The target is the F-box protein SKIP19 from Arabidopsis thaliana.

Target sequence: MASSSSPPAAMEVGESTNWTELPPELTSAILHRLGAIEILENAQKVCRSWRRVCKDPSMWRKIDMHNLGDLDDMDYNLEIMCRHAVDRSQGGLVDIGIWYFGTVDLLNYIAHRSSNLRSLRLIRCSQITDDGFVEAVVKLPLEELELSYCSFSVESLRVVGQCCLNMKTLKLNKHPQKENDDDALAIAETMPKLRHLQLCGNGLSDTGLNAILDNCSNLEHLDLRRCFNVNLVGDLQKRCFESVKVVRHPNDSIHDIDIGSSEDEDPYDFSDIDLMSGDDDFEGYYDFSGASDFSDYDQFDF

Starting nanobody (VHH), numbered sequentially along the chain: QVQLQESGGGLVQAGGSLRLSCAASGYDFDYYAMGWYRQAPGKEREFVATISSGGSTYYADSVKGRFTISRDNAKNTVYLQMNSLKPEDTAVYYCAADWGSEYEDYDYWGQGTQVTVSS

Computed backbone of the complex, before any changes:
């Protein structure tokens, strides 16, 4: 009777001779599940067959630089590693995610070498200026953008929407904000092709939500978690559920969103608290003391 | 923007010595494996020596004991000290770099420097 075991974990690809004798197609399928760090530090060192697969540009169409934010404890420099991964893509990069270490110089490096980039995800990249972000991004054919805890202005968002005409997925995650419709209006004005919108912690009101529903007629998924200035009842609730297939409500759990926390408990757990809303003094970029968990974002983040 | 520039090649008599240098520019190469390869006219490029990011060295059998690879991370430079040179060492020598790998399929290559050993 044949027995099968789970594929080995990325970091634990070991000395098993069975794994080194796999057909290249199976090796490729296994290795495509790994992030860039695991490939460069471990998988490419297993044997010549695995190294050949790891150097194929097709392996680098998507680069995932997820990390725990413990930059001082690492034996390697993530920015240099990221540039090396981008080089391996040989211009074929379509999807890249960067946590913590992103800089304007790195964004420019990526943009100059990745003319077909469709998806950019920046999580807790506090060193990127508004001007640097816009300059790098407006030349890219982006369809997906994530900006989580990155402090970009509404004007930057508006310019991106004006220049990236095929935006279909936007994740714009913040710590809960005071009432402010500026992001929602910019999205409504510039991103009519959106199918997926995540606005965790946004300050939008019912007015901003109606503007989005008026102008984003292709919207399929709308995530309003921690949007405490939206009152999703009555006509607005009906409109939202008739127009959008999946809606996440302001008080829904956020345990599946990567907010960069290294702890299970967020000091601003809003699942049952209204007293902390409306305070601009949130130090959102702090609440993390080095993330200990990796991103668990959904499958529509391809 | 990784660039590798070799120097130190030239003409030398059999039994002589040469020291090749490879200056790397761009970022710090502390994290890279660096190596030397050579290609004689009409032949395939062949491995000569490699040095890991941690300083571990490996040599082709044909040069072991005669050649020494070393690196100076403060100068972003790797060296190949070639002693007891033989006419069969005549080749274009290429510097190469890759992320932390002991295998020879490197991503970055220099332009090469000619070494000619006369009998």
């Amino acid at each position: 009777m044949a027995s099968s075991s789970s594929p080995p974990a990325a970091m634990e690809v070991g000395e098993s001779t069975n794994w080194t004798e796999l057909p290249p197609e199976l090796t490729s399928a296994i290795l495509h599940r790994l992030g860039a760090i695991e490939i460069l530090e471990n998988a490419q060192k297993v044997c010549r067959s695995w190294r050949r697969v790891c150097k194929d540009p097709s392996m680098w169409r998507k680069i995932d630089m997820h990390n725990l934010g413990d930059l001082d404890d690492m034996d390697y420099n993530l920015e240099i590693m990221c540039r090396h991964a981008v080089d391996r893509s040989q211009g074929g990069l379509v999807d890249i995610g960067i946590w913590y270490f992103g800089t304007v110089d790195l964004l420019n490096y990526i943009a100059h070498r990745s003319s077909n980039l469709r998806s950019l995800r920046l999580i807790r990249c506090s060193q990127i200026t508004d001007d640097g972000f816009v300059e790098a991004v407006v030349k890219l054919p982006l369809e997906e953008l994530e900006l989580s805890y990155c402090s970009f202005s509404v004007e930057s968002l508006r310019v991106v929407g004006q220049c990236c005409l095929n935006m279909k997925t936007l994740k714009l995650n913040k710590h809960p904000q005071k009432e402010n419709d500026d992001d929602a209006l910019a999205i409504a004005e510039t991103m009519p092709k959106l199918r997926h919108l995540q606005l965790c912690g946004n300050g939008l009101s019912d007015t901003g939500l109606n503007a989005i529903l008026d102008n984003c007629s292709n919207l399929e998924h709308l995530d309003l978690r921690r949007c405490f200035n939206v009152n999703l009842v009555g006509d607005l609730q009906k409109r939202c559920f008739e127009s959008v297939k999946v809606v996440r409500h302001p008080n829904d759990s956020i345990h599946d969103i990567d907010i960069g926390s290294s702890e299970d408990e967020d000091p601003y757990d809003f699942s049952d608290i209204d007293l902390m809303s409306g305070d601009d003094d949130f130090e959102g970029y702090y609440d993390f003391s080095g993330a200990s968990d990796f991103s668990d974002y959904d499958q529509f983040d391809f | 923007q990784v660039q590798l520039q070799e120097s130190g090649g030239g003409l030398v008599q059999a039994g002589g010595s040469l020291r090749l240098s490879c200056a790397a520019s761009g970022y710090d190469f502390d994290y890279y494996a660096m190596g030397w390869y050579r290609q004689a006219p009409g032949k395939e490029r062949e491995f000569v020596a490699t040095i890991s990011s941690g300083g571990s060295t490996y040599y082709a059998d044909s040069v072991k004991g005669r050649f020494t690879i070393s690196r100076d991370n403060a100068k972003n430079t790797v060296y190949l000290q070639m002693n007891s040179l033989k006419p069969e060492d005549t080749a274009v020598y290429y510097c190469a770099a890759d992320w932390g790998s002991e295998y020879e399929d490197y991503d970055y290559w220099g332009q090469g420097t000619q070494v000619t050993v006369s009998s």

All structures and binding outcomes here are computed predictions, not experimental measurements.

## Round 1: Y27V/D28M/Y31E

In the binder's CDR1, Y27 rests against target I80 and R83, D28 grazes I80, and Y31 covers target Y76, N77 and I80. With all three replaced, the design ranks worse, so the starting design remains the parent sequence.

The variant cannot be placed reliably on the target, so there are no new contacts to interpret. Removing both aromatic rings around target I80 is a plausible cause.

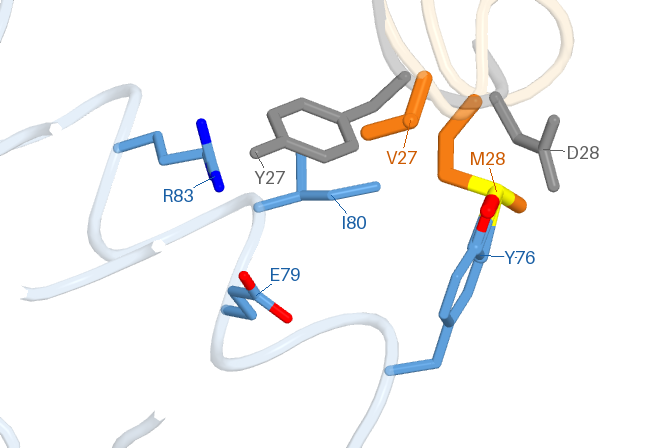
Y27V and D28M beside target Y76, E79, I80 and R83, with old side chains in gray, new ones in orange and target residues in blue. Each close-up shows one of several predicted models, with close polar atoms joined by dashes; the text follows the consensus of the predictions, so the two can differ.

## Round 2: Y27R/D28E/G100D/E102S

Binder Y27 and D28, next to target I80, change again. In CDR3, G100 only brushes target K45, and E102 has no consistent partner. The result is a large predicted gain, and this becomes the parent sequence.

R27 keeps the packing against target I80 and R83 while adding a salt bridge to D87 and a hydrogen bond to Y109. Arginine probably suits this spot because its long stem can pack while its charged tip reaches polar groups. Binder D100 lies against target K45 and pairs with R51, although binder S101 loses its hydrogen bond to that arginine. Either site could contribute to the gain.

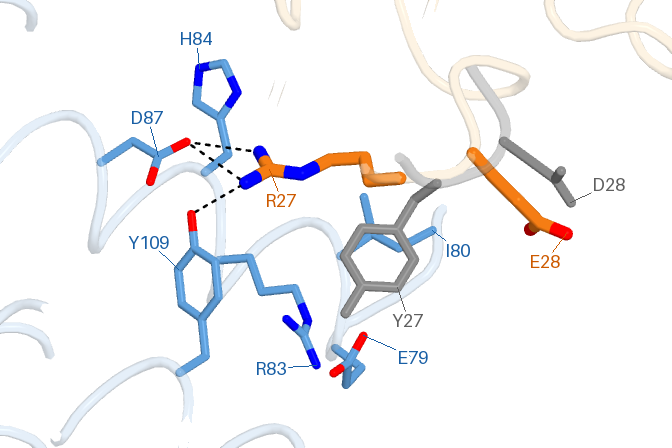
Y27R and D28E with target I80, R83, D87 and Y109 among the surrounding residues.

## Round 3: D98E

Binder D98 in CDR3 forms salt bridges with target R51, K55 and R88 and a hydrogen bond with H84. Lengthened by one methylene group, it gives a design predicted to bind far more weakly. The parent sequence keeps D98.

The pose shifts, and E98 retains only R51 of those partners while coming close to the like charge of target D301. Since the charge is unchanged, this basic cluster seems to need aspartate's shorter reach.

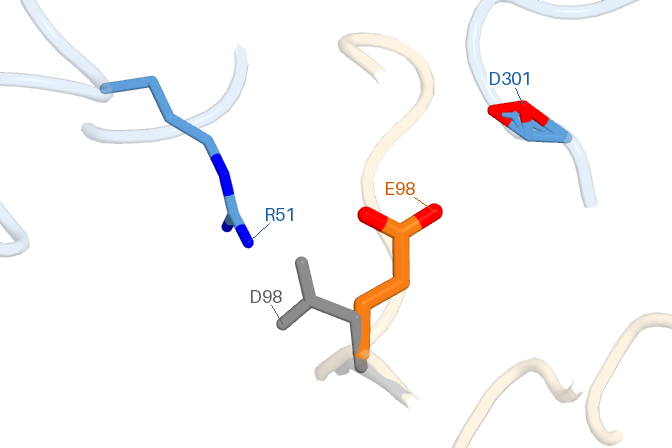
D98E near target R51 and D301, with the old binder overlaid on the new pose.

## Round 4: S101T

Binder S101 in CDR3 has no lasting target contact at this stage. With threonine there, the design ranks about the same, and the parent sequence stays.

T101 just reaches target R51 in a shifted pose. Binder D100 gains a salt bridge to target K45 while binder D98 loses its own to R51, so the changes may cancel.

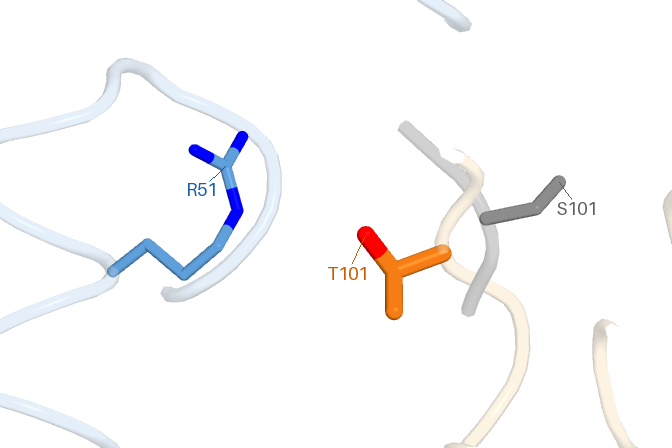
S101T next to target R51.

## Round 5: S53R

In CDR2, binder S53 does not engage the target. Swapping it for arginine is predicted to stabilize the complex, and R53 joins the parent sequence.

The new side chain forms a salt bridge with target E41. As the only mutation, it earns the credit, most likely by reaching an acidic group too distant for serine.

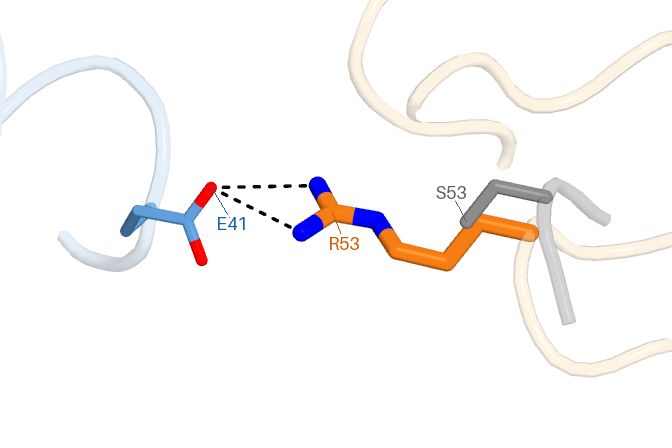
S53R and target E41.

## Round 6: G26E/Y58N/Y103W

Binder G26 in CDR1 and Y58 in CDR2 have no regular partners. Y103 in CDR3 nestles against target K45, C47, R48 and R51 and hydrogen-bonds to the C47 backbone. The ranking is essentially unchanged, and none of the mutations is kept.

W103 packs against the same residues, with its hydrogen bond going to the backbone of target Q44, while E26 and N58 stay unengaged. The site appears to tolerate another large aromatic ring.

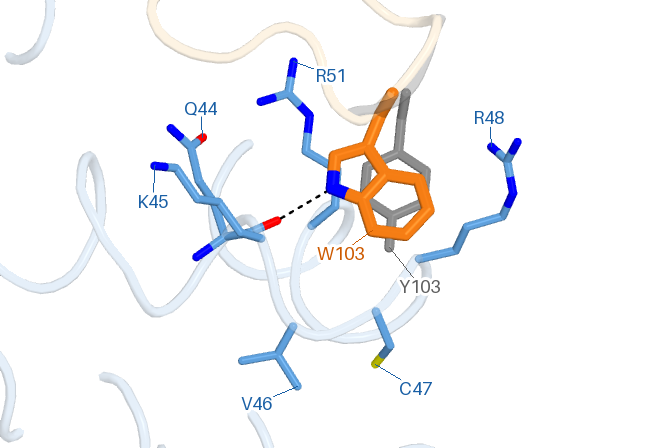
Y103W among target Q44, K45, V46, C47, R48 and R51.

## Round 7: Y31W/R53S

Binder Y31 sits on target N77 and I80, and binder R53 pairs with target E41. The modelled interface deteriorates sharply when both change, so the parent sequence stands.

W31 contacts target Y76, N77 and I80, but S53 gives up the salt bridge, and binder R27 loses its hold on target I80, R83 and D87. Undoing round 5 probably explains part of the loss. The bulkier tryptophan may add to it by disturbing CDR1.

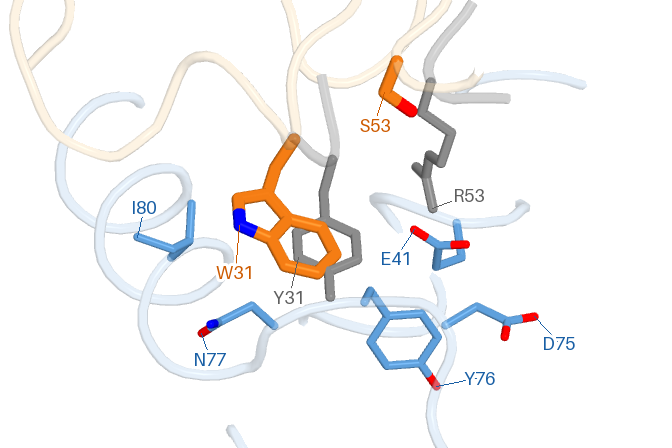
Y31W and R53S with target E41, D75, Y76, N77 and I80.

## Round 8: R27Q/W99D/Y103D

Binder W99 in CDR3 lies against target L40, I80, M81 and H84 and hydrogen-bonds to E41. Binder R27 pairs with target D87, and Y103 occupies the patch around target C47. This combination ranks far worse and is discarded.

No dependable pose emerges. Putting a small charged residue on the largely hydrophobic surface under W99 is a likely problem, but the other mutations could also be costly.

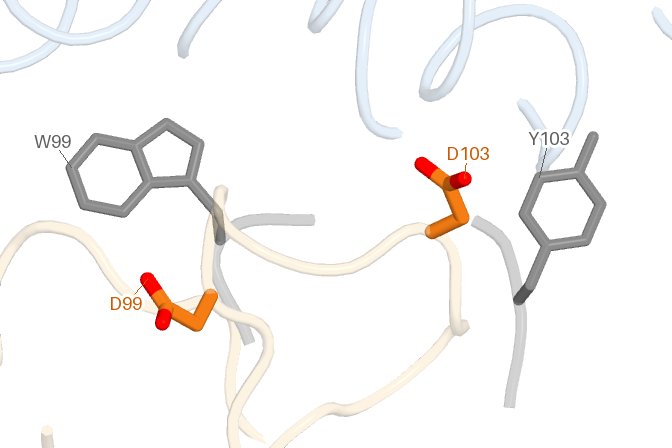
W99D and Y103D, with the old binder overlaid on the new pose and no target residue near enough to draw.

## Round 9: Y58N/S101L

Neither binder Y58 nor S101 holds a persistent contact in the parent sequence. Changing them brings a predicted loss, and both mutations are dropped.

N58 remains unengaged. L101 packs against target K45 and R51, while its neighbour D100 loses packing on K45 and a backbone hydrogen bond to R51. Leucine may crowd this polar stretch, trading away more than it adds.

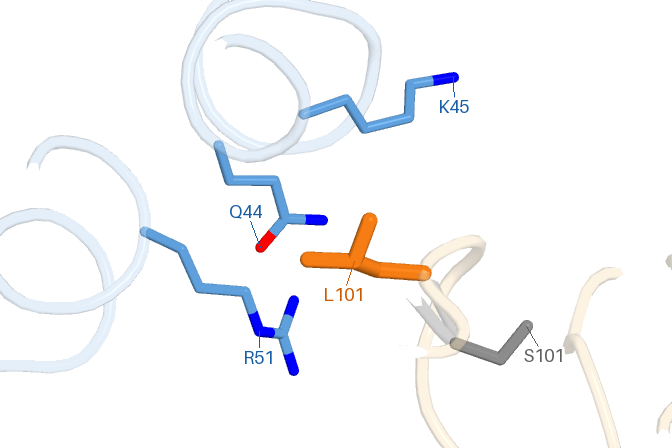
S101L beside target Q44, K45 and R51.

## Round 10: Y58N/S102P/Y106F

Binder Y58 is again without a partner, while in CDR3, S102 skims target K45 and Y106 skims target K55. The modelled interface improves, and all three mutations enter the parent sequence.

P102 now packs against target K45, F106 stays at the margin, and N58 makes no stable contact. Binder E104 gains a salt bridge to target R48, though binder D100 loses its bridge to R51. Proline may hold the loop in a useful shape, but its effect is not isolated.

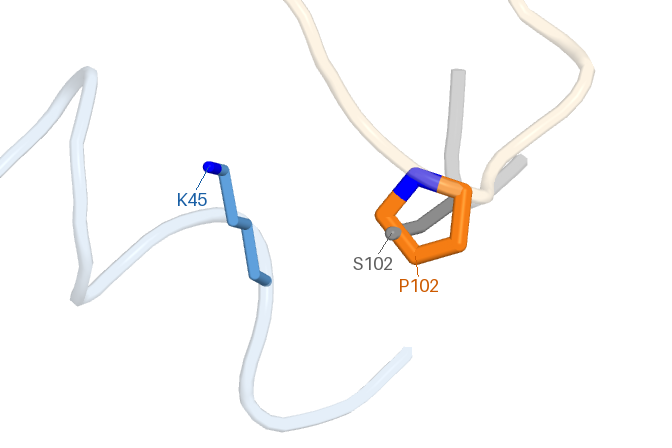
S102P beside target K45.

## Round 11: R27Y/Y103Q

Binder R27 contacts target R83, D87 and Y109. Binder Y103 packs into its patch and now hydrogen-bonds to the backbones of target K45 and C47. The pair of mutations is predicted to destabilize the complex severely and is not carried forward.

Y27 packs against target I80 and R83 and still bonds to Y109, but offers D87 a hydrogen bond in place of a salt bridge. Q103 makes only glancing contacts. Both the lost charge and the lost ring plausibly matter.

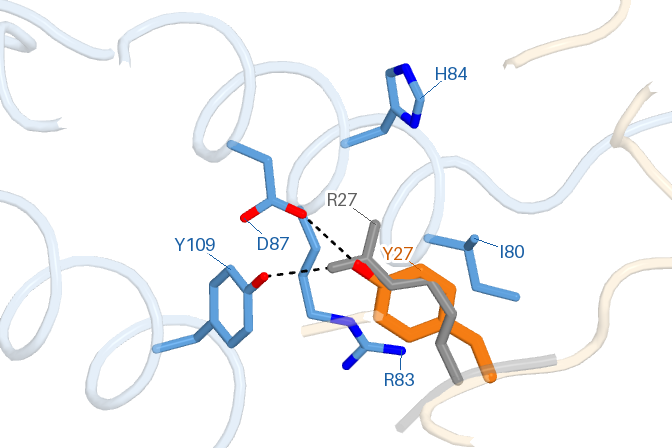
R27Y with target I80, R83, H84, D87 and Y109.

## Round 12: Y103Q/F106Y

Binder Y103, seated against target K45, C47, R48 and R51, changes this time alongside F106, which lightly touches target R51 and K55. The variant ranks worse, leaving the parent sequence as it is.

Q103 only grazes target R51 and D281, and Y106 remains peripheral. Binder E104 and D105 lose their salt bridges to target R48 and R51, respectively. The ring at 103 may therefore support the neighbouring loop as well. The milder loss than in round 11 hints that keeping R27 helps.

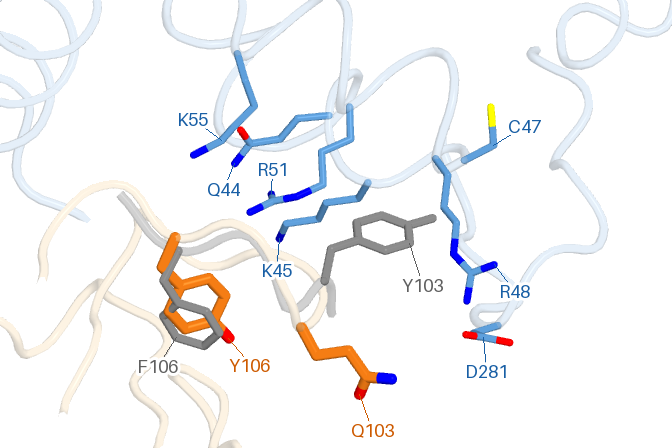
Y103Q and F106Y with target residues including K45, C47, R48, R51, K55 and D281.

## Round 13: G26E/S101T

Binder G26 has no target partner, and S101 now brushes target Q44, K45 and R51. The design is predicted to bind slightly more tightly and becomes the parent sequence.

E26 forms a salt bridge with target R83, while T101 packs against and hydrogen-bonds to target R51. These mutations appeared separately in rounds 6 and 4 without benefit, so the small gain may depend on their pairing or on the changes adopted since.

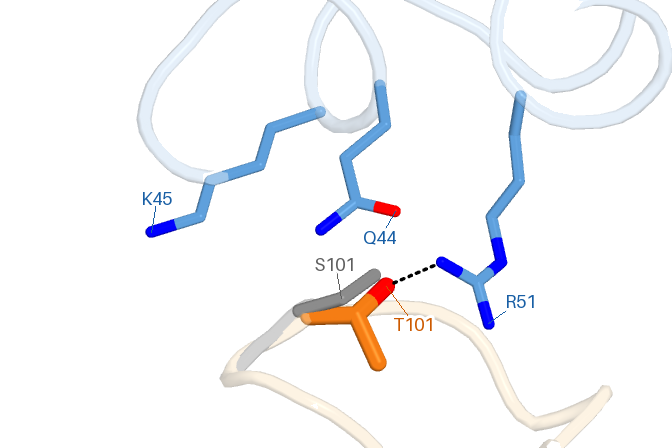
S101T with target Q44, K45 and R51.

## Round 14: D30K/G54S

Binder D30 in CDR1 and G54 in CDR2 make no sustained contact with the target. There is no appreciable predicted gain or loss, and the parent sequence is retained.

K30 and S54 find no partners either, which probably explains why even a charge reversal matters so little.

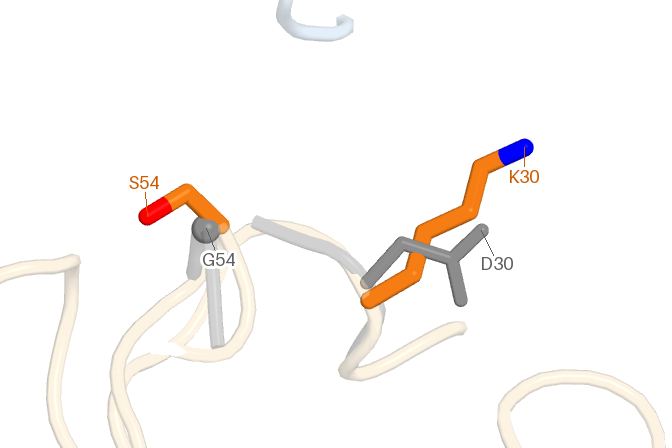
D30K and G54S, with no target residue close enough to show.

## Round 15: Y103D/F106W

Binder Y103 lies in the patch lined by target K45, C47, R48 and R51, and F106 sits at the edge of target R51 and K55. The variant is predicted to bind more weakly and is set aside.

D103 forms salt bridges with target R48 and R51 but lacks tyrosine's backbone hydrogen bonds and most of its packing. W106 merely brushes target K55, and binder D98 loses its bridge to R51. Complementary charge seems a poor substitute for the ring, although F106W may share responsibility.

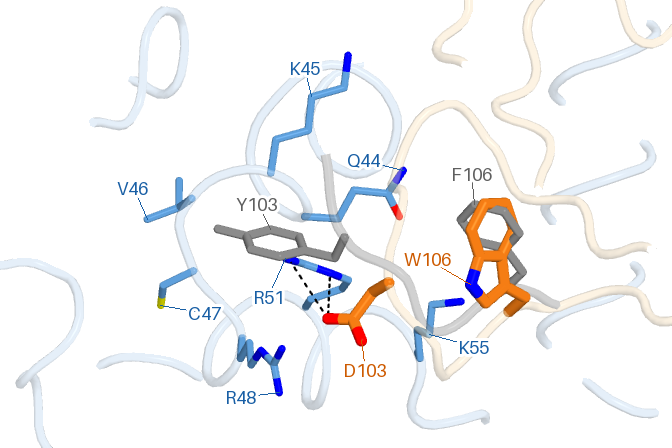
Y103D and F106W with target residues including K45, C47, R48, R51 and K55.

## The resulting design

The best design is the one from round 13, which ranks far better than the start and has a confidently predicted interface. It carries G26E/Y27R/D28E/S53R/Y58N/G100D/S101T/E102P/Y106F.

Final sequence: QVQLQESGGGLVQAGGSLRLSCAASEREFDYYAMGWYRQAPGKEREFVATISRGGSTNYADSVKGRFTISRDNAKNTVYLQMNSLKPEDTAVYYCAADWDTPYEDFDYWGQGTQVTVSS

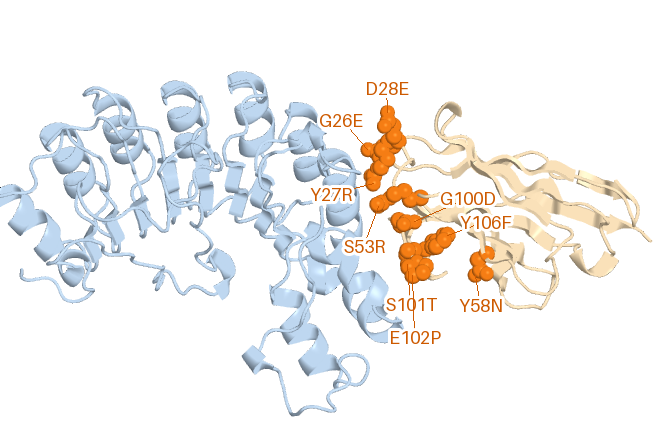
The whole final complex, with the target in pale blue, the binder in pale orange and side chains that differ from the start as orange spheres.

Against this mostly helical face of SKIP19, the predictions favor an acidic CDR3 with aromatic anchors. Binder D98 and D107 meet the basic cluster around target K55 and R88, while binder D100, E104 and D105 pair with target K45, R48 and R51, respectively. Binder W99 covers the hydrophobic surface at target L40, I80 and M81, and position 103 does best with a large ring, tyrosine or tryptophan. Threonine at 101 and proline at 102 fit between these anchors, though neither is shown to help alone.

Outside CDR3, the predictions favor arginine at binder 27 and 53, facing target D87 and E41, with weaker support for glutamate at 26 facing target R83. Binder Y31 and Y32, together with Y108 in CDR3, supply aromatic packing around target I80 and H84.

The clearest change to avoid is lengthening binder D98 to glutamate. Results from combined mutations also argue against removing the rings at 99 or 103, giving up either arginine, replacing Y31 with glutamate or tryptophan, and placing leucine at 101.